# Binding a Butyrivibrio WXG100 protein

The target is a WXG100 family type VII secretion protein, or one domain of it, from an unclassified Butyrivibrio. Its site is mostly helical, with nonpolar side chains among acidic ones.

Target sequence: MDVIANNLPQFDGDIQDYDAGNKGLAQSFDQMVIHMNELNNMWEGEAHEQFKTTFNEDKLKTQQMLSDVLRVYNELKFAHSEYTNCENNVAGIVNDL

Starting 89-residue minibinder: MSFGEDLKNQVKIILKILGIDDPEVIEAIVDGLGFDEFDDLIKELVDEVESEDKDDDVAKELIEKIDDKADDALEAIKDLLEAAAEAAN

Co-folded model of the target and the binder:
Amino acid sequence: MDVIANNLPQFDGDIQDYDAGNKGLAQSFDQMVIHMNELNNMWEGEAHEQFKTTFNEDKLKTQQMLSDVLRVYNELKFAHSEYTNCENNVAGIVNDL
Amino acid sequence: MSFGEDLKNQVKIILKILGIDDPEVIEAIVDGLGFDEFDDLIKELVDEVESEDKDDDVAKELIEKIDDKADDALEAIKDLLEAAAEAAN
């Protein structure tokens, strides 16, 4: 996967879009949790007990996914920084010629 | 914006980072993940729970379908995140 090294400005732009999307995703997840908790208060019975169990499990999985999304952002930011430093060092050498 | 739409947008960005630039290919992959079905199933569950004639068996079936869709989506997203992390290293 050498696309990153071949187009650093596009990679930077995609990382910025990824960061903005992560924030939007966390906000819409928080809204969904609020709505599901309101729904949970509206009924009782066997389906309600199944909903509580299933929602809690899926919420935990989704929270882990959001944590993984943030970790990948940090890895992408680090990769961009490493490639940018390499490019700048090469550009400095050429300009000194 | 709904959670499903935000997931779709995030998947599109990850695919671009992985080097997939064809908009038709991106849309086909995203459509195949079924995020719109997830939102529709949530609406159906809410309508059932709020109904005066709610049917417990119908609600259970919807909960199972929603759980299956969520598991499929999260597994697909996990695979995409692993691919992105490998590309970053």

All structures and binding effects here are predictions, and experiments might disagree. Each design mutates the parent sequence, the best binder so far. Mutated residues belong to the binder, and the residues they touch belong to the target.

## Along the helical face

Is binding tighter or looser with isoleucine in place of Leu45, which touches Leu39, Trp43 and Phe51, and aspartate in place of Ala87, beside Met1?

Neither; predicted binding is similar. Ile45 retains only Trp43 and Asp87 keeps Met1. Binder Val46 gains target His35, perhaps compensating.

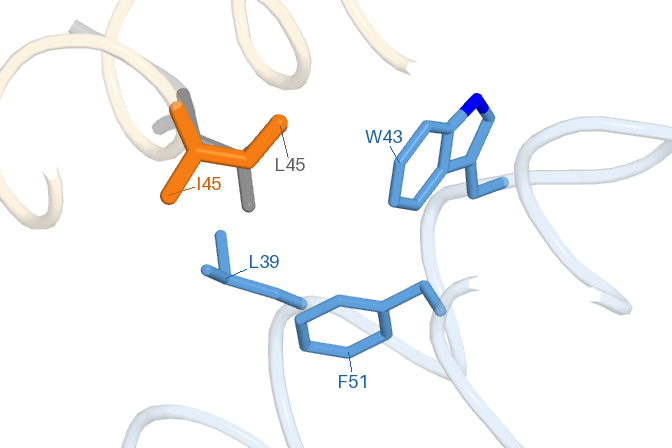
Isoleucine (orange) in place of Leu45 (gray), with target Leu39, Trp43 and Phe51 (blue). In every panel, a dashed line is a polar contact in that particular model; the discussion ignores those that don't recur across predictions.

Binder Ile13 meets Asp17 and Tyr18, Ile77 meets Met65, and Ala85 grazes Val72 and Glu75. Do valine, glutamine and proline in their respective places gain binding?

No, predicted binding falls sharply, although these contacts persist. Proline may disrupt the helix, and polar glutamine may suit Met65 poorly.

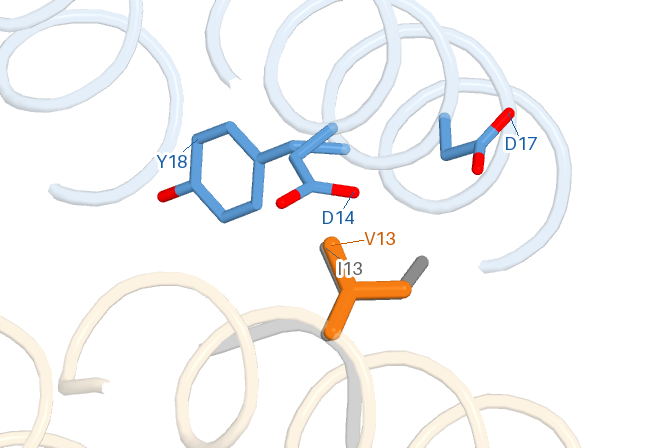
Valine in place of Ile13, with target Asp14, Asp17 and Tyr18.

Binder Glu50 touches Met42, Ala59 grazes Ala47, and Leu81 covers Asp68, Val69 and Val72. How does substituting arginine, serine and phenylalanine, respectively, compare?

It is predicted to trail the parent sequence. Arg50 and Ser59 keep their neighbors, but Phe81 retains only Val69, suggesting an awkward fit.

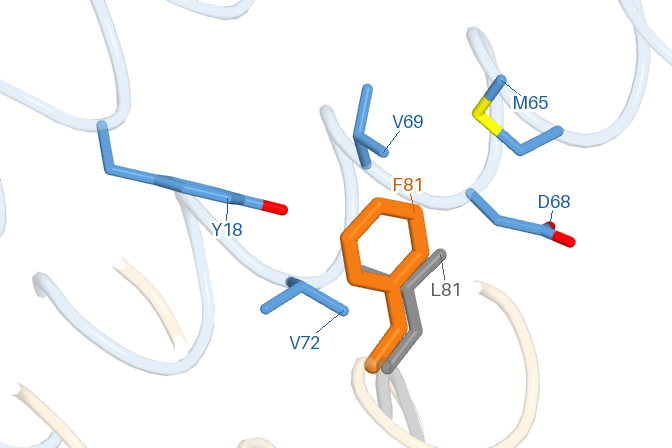
Phenylalanine in place of Leu81, with target Asp68, Val69 and Val72.

Binder Ile17 contacts Asp14, Tyr18 and Leu76, while Asn89 brushes Glu75. Does tyrosine in place of each undermine binding?

Yes, severely, by prediction. Tyr17 trades Asp14 and Tyr18 for Ile4, perhaps being too bulky, and Tyr89 finds no lasting partner.

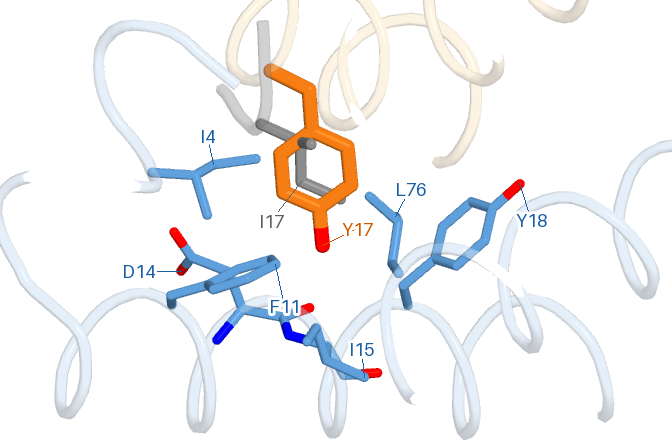
Tyrosine in place of Ile17, with target Ile4, Asp14, Tyr18 and Leu76.

Does phenylalanine in place of both Leu7, against Leu25, and Asn89, near Glu75, weaken or strengthen binding?

It greatly weakens modelled binding. Phe7 switches to Met65, and Phe89 meets Glu75 and Phe78. Binder Gln10 and Phe38 lose packing, suggesting displaced helices.

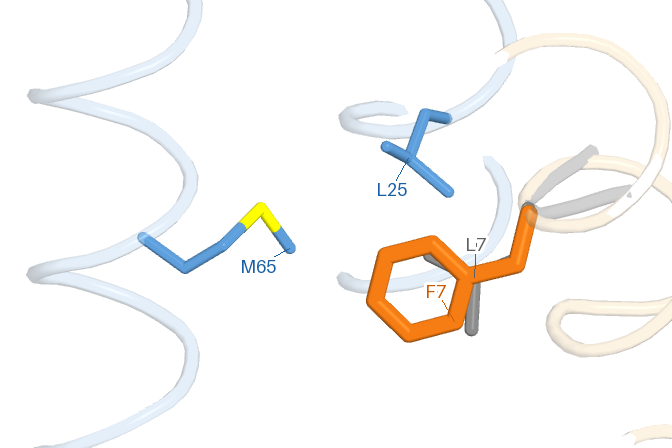
Phenylalanine in place of Leu7, with target Leu25 and Met65.

## Polar and charged neighbors

Which way does affinity shift with arginine in place of Ile13, against Asp17 and Tyr18, and tyrosine in place of Asp67, beside Thr54 and Asp58?

Steeply downward, by prediction. The binder cannot be placed reliably, so contacts offer no explanation.

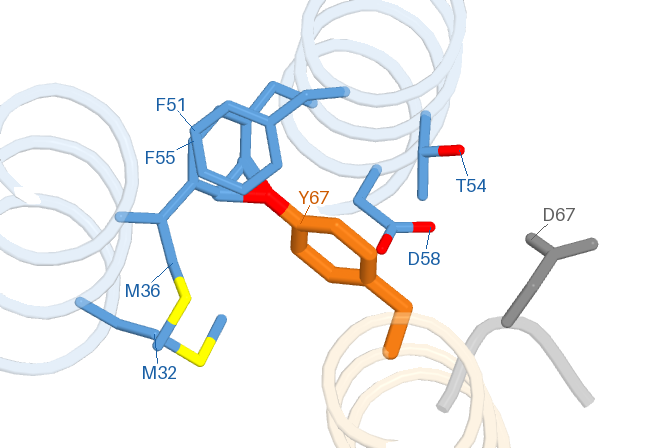
Tyrosine in place of Asp67, with target Phe51, Thr54 and Asp58.

Binder Gln10 hydrogen-bonds to Asn22 and the Tyr18 backbone, while Asp71 pairs with Lys61 near Asp58. Do glutamate in place of Gln10 and lysine in place of Asp71 tighten or loosen binding?

Neither; computed binding is comparable. Glu10 loses those bonds but lies against Tyr18 and Leu25. Lys71 faces positive Lys61, a cost perhaps offset by ending repulsion from Asp58.

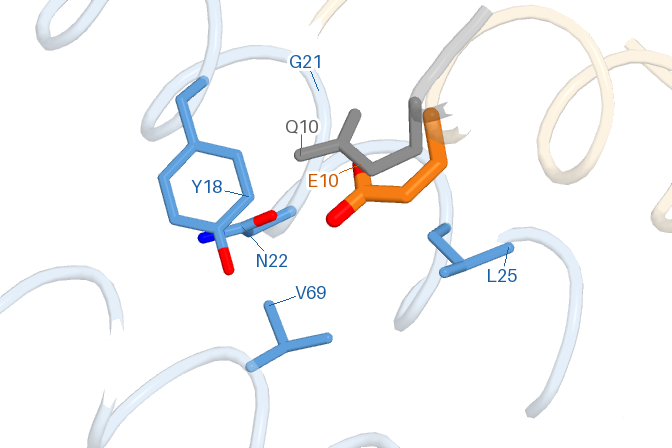
Glutamate in place of Gln10, with target Tyr18, Asn22 and Leu25.

Is binding gained with arginine in place of Lys16, which grazes Asp14, and leucine in place of Ala87, which touches Met1?

Yes, predicted binding improves, and this becomes the parent sequence. Arg16 forms salt bridges with Asp14 and Asp17, while Leu87 meets Ile4. Arginine's broad charged group and leucine's nonpolar reach could each contribute.

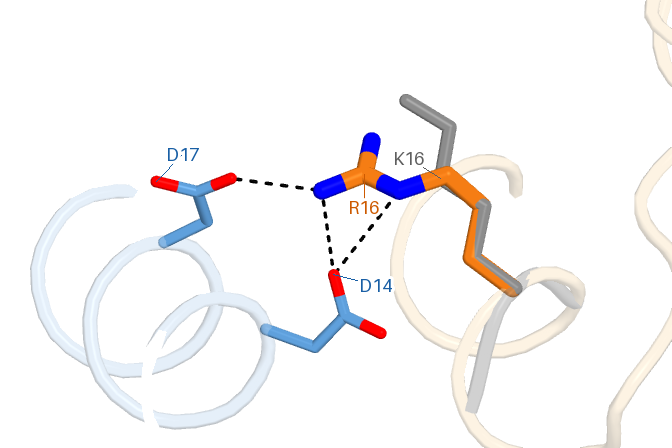
Arginine in place of Lys16, with target Asp14 and Asp17.

Binder Leu18 skims Met1 and Val3, and Glu64 skims Gln50. How do lysine in place of Leu18 and arginine in place of Glu64 stack up?

Behind the parent sequence in predicted binding. Lys18 has no stable partner and Arg64 still only skims Gln50, so contacts explain little.

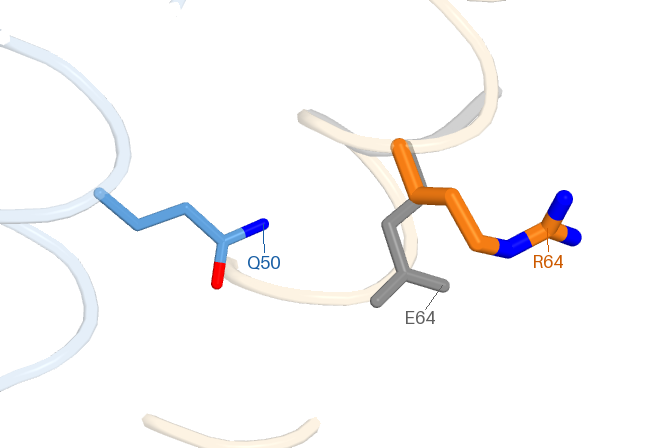
Arginine in place of Glu64, with target Gln50.

## The target's loop and flanking helices

Binder Ile13 touches Asp17 and Tyr18, Ile42 grazes Met36, and Lys60 pairs with Glu46 beside Ala47. Do leucine, tyrosine and aspartate in their respective places undermine binding?

Yes, modelled binding declines. Leu13 keeps its partners and Tyr42 adds packing and a hydrogen bond to His35. Asp60 loses the salt bridge, which may outweigh those additions.

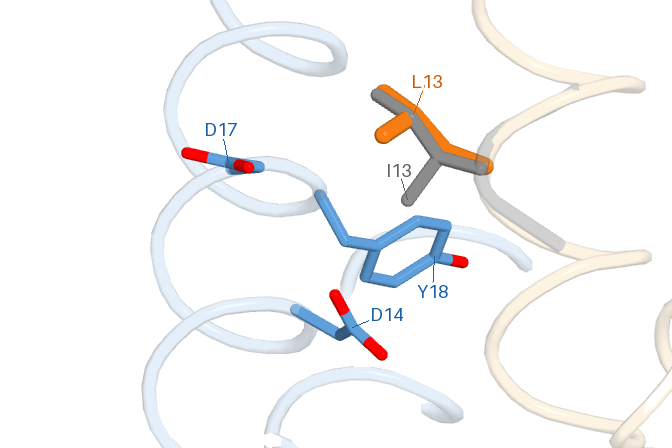
Leucine in place of Ile13, with target Asp14, Asp17 and Tyr18.

Does binding weaken or strengthen with lysine in place of Ala85, near Arg71, Val72 and Glu75, and alanine in place of Leu87, against Ile4?

It is predicted to weaken. Lys85 rests on Val72 and Glu75, but Ala87 scarcely reaches Ile4. Lost nonpolar contact may matter, though neither mutation is tested alone.

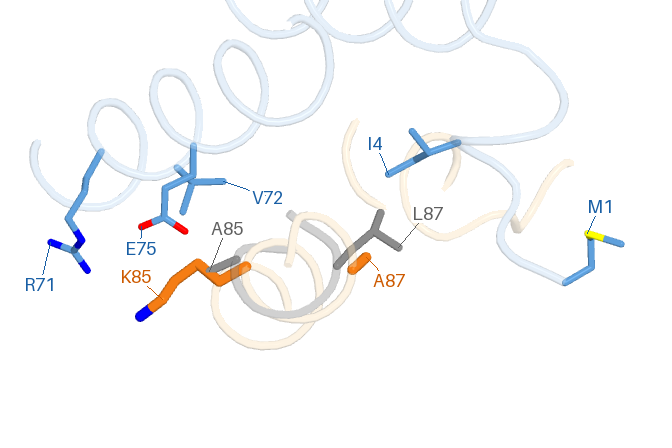
Lysine and alanine in place of Ala85 and Leu87, with target Ile4, Val72 and Glu75.

Where does affinity move with isoleucine in place of Leu74, against Lys61 and Met65, and glutamate in place of Lys78, which lacks a consistent partner?

Expected affinity stays roughly level. Ile74 preserves both contacts. Glu78 reaches Met65 and Asp68, where repulsion may cancel the added packing.

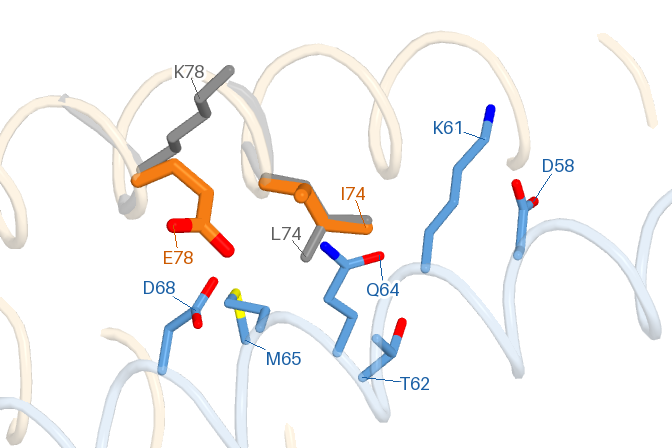
Isoleucine and glutamate in place of Leu74 and Lys78, with target Lys61, Met65 and Asp68.

Binder Asp56 hydrogen-bonds to the Ala47 backbone, Leu74 meets Lys61 and Met65, and Leu87 meets Ile4. Is binding tighter or looser with leucine, methionine and serine in their respective places?

Far looser, by prediction. No dependable arrangement emerges, leaving the cause unclear, although leucine's side chain cannot hydrogen-bond.

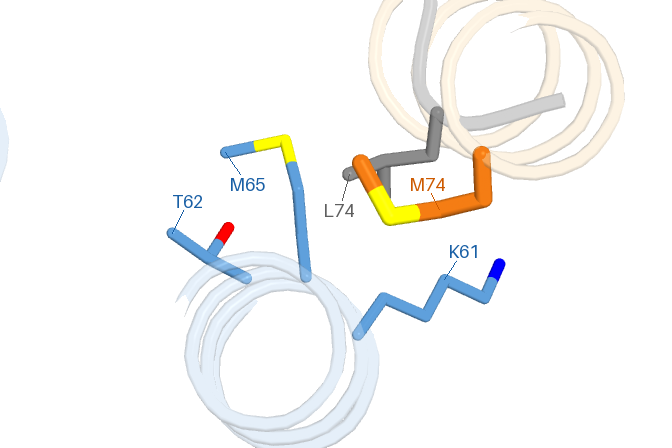
Methionine in place of Leu74, with target Lys61, Thr62 and Met65.

Do lysine in place of Glu50, against Met42, and tyrosine in place of Asp56, bonded to Ala47 near Glu46, gain binding?

No, computed binding drops. Lys50 keeps Met42, and Tyr56 touches Ala47 without the hydrogen bond. That bond may matter more than relieving repulsion from Glu46.

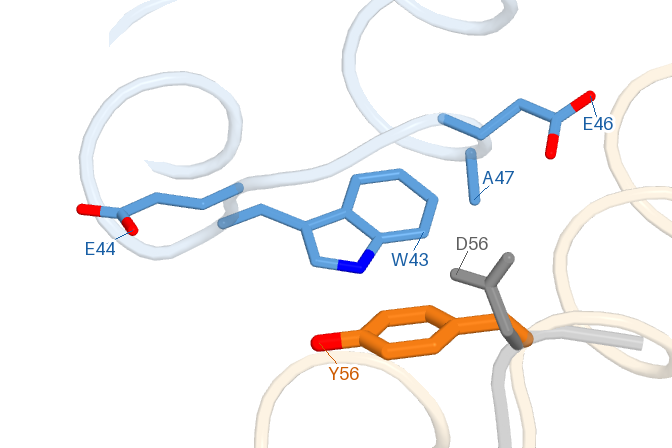
Tyrosine in place of Asp56, with target Trp43, Glu46 and Ala47.

## Around target Tyr18, Val69 and Trp43

Binder Gln10 hydrogen-bonds to Tyr18 and Asn22, Val11 lacks a regular partner, and Leu74 touches Lys61 and Met65. How does substituting leucine, alanine and isoleucine, respectively, compare?

It comes out ahead in predicted binding and becomes the parent sequence. Leu10 spans Tyr18 and Val69, Ala11 remains unengaged, and Ile74 keeps its partners. Binder Leu7 also gains target Met65. Nonpolar packing may repay the lost hydrogen bonds, but no mutation is isolated.

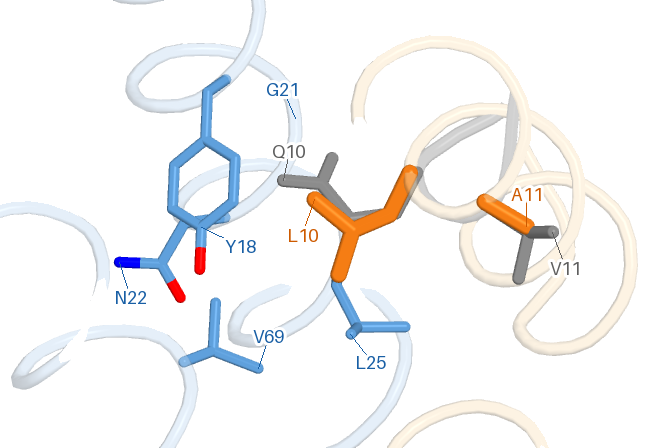
Leucine and alanine in place of Gln10 and Val11, with target Tyr18, Asn22 and Val69.

Binder Ile13 meets Asp17 and Tyr18, Asp56 bonds to Ala47, and Leu81 covers Asp68, Val69 and Val72. Do tyrosine, leucine and tyrosine in their respective places undermine binding?

Yes, the predicted loss is large. Tyr13 adds Gly21 and Tyr81 hydrogen-bonds to Asp68, but Leu56 forfeits the backbone bond. Binder Phe38, Leu45 and Lys54 lose contacts, so the rings may shift the binder.

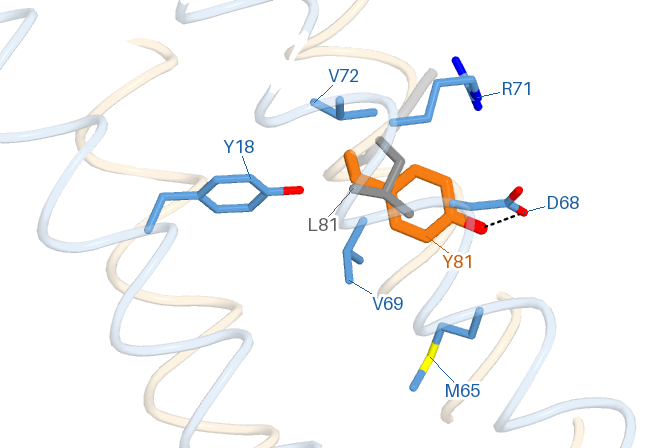
Tyrosine in place of Leu81, with target Asp68, Val69 and Val72.

Does binding weaken or strengthen with threonine in place of Asp6, which touches Gly24 and Leu25 and hydrogen-bonds to Ser28, and tryptophan in place of Ile14, against Tyr18?

Modelled binding weakens. Thr6 preserves its contacts, while Trp14 bonds to Tyr18 and reaches Val69. Binder Leu10 loses Val69 and binder Ile17 loses Tyr18, suggesting crowding.

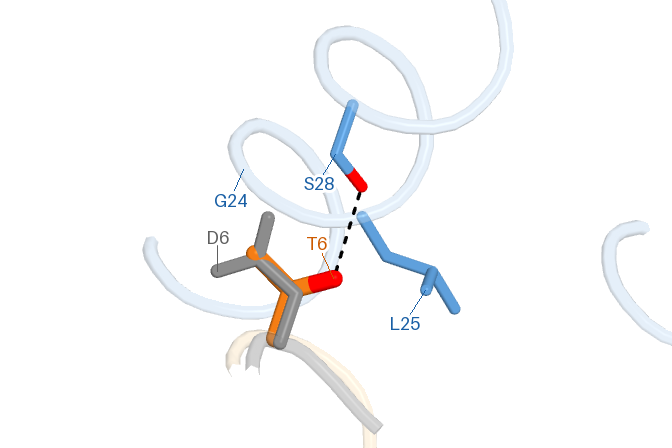
Threonine in place of Asp6, with target Gly24, Leu25 and Ser28.

Binder Ile13 touches Asp17 and Tyr18, Ala59 brushes Ala47, and Leu87 now lacks a steady partner. Which way do leucine, glutamate and arginine in their respective places shift affinity?

Downward, by prediction. Leu13 keeps its partners, Glu59 hydrogen-bonds to Trp43, and Arg87 pairs with Asp2. Packing lost by binder Leu7, Lys54 and Asp56 may outweigh these bonds.

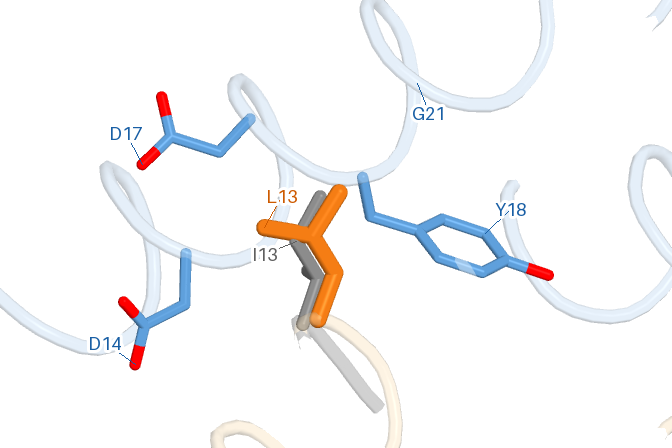
Leucine in place of Ile13, with target Asp17, Tyr18 and Gly21.

Is binding tighter or looser with alanine in place of Lys54, against Trp43, and serine in place of Ile63, against Ala47, Gln50, Phe51 and Thr54?

Neither; predicted binding is similar, and the parent sequence stays. Ala54 disengages and Ser63 retains only Phe51. Binder Ala59 and Glu64 may compensate by engaging target Trp43 and Gln50, respectively.

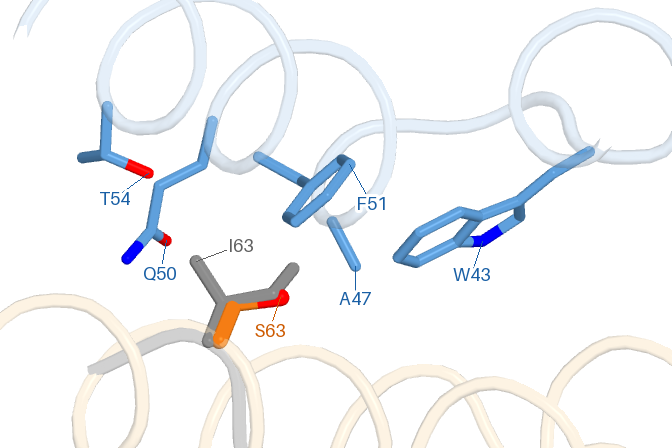
Serine in place of Ile63, with target Ala47, Gln50, Phe51 and Thr54.

## The whole interface

The best design carries leucine in place of Gln10, alanine in place of Val11, arginine in place of Lys16, isoleucine in place of Leu74 and leucine in place of Ala87.

Its sequence: MSFGEDLKNLAKIILRILGIDDPEVIEAIVDGLGFDEFDDLIKELVDEVESEDKDDDVAKELIEKIDDKADDAIEAIKDLLEAAAELAN

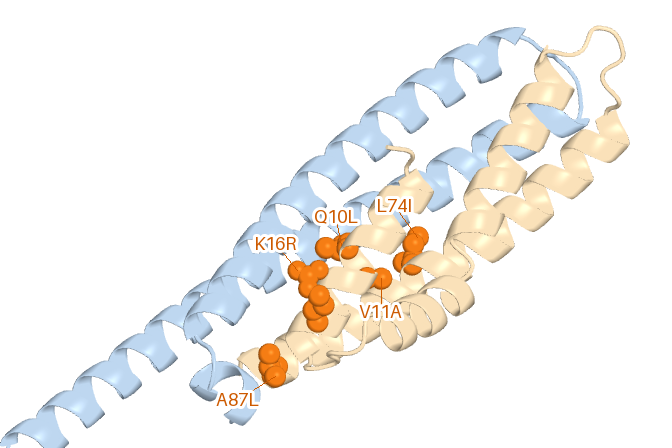
The final complex, with the target pale blue, the binder pale orange and mutated side chains as orange spheres.

The predictions favor aliphatic side chains at binder positions 7, 10, 13, 14 and 17, around target Tyr18 and Leu25, and at 74, 77 and 81, along target Met65, Val69 and Val72. Binder Phe3 and Phe38, never mutated, cover target Met32.

They also favor binder Arg16 beside target Asp14 and Asp17, binder Lys60 beside target Glu46, and binder Asp56 bonded to the target's Ala47 backbone. Binder positions 45, 54, 63 and 71 appear more forgiving.

They disfavor aromatic rings at binder positions 7, 13, 14, 17 and 81, proline within the last helix, and new bonds that cost existing packing. Because every design combines mutations, each of these preferences remains an inference.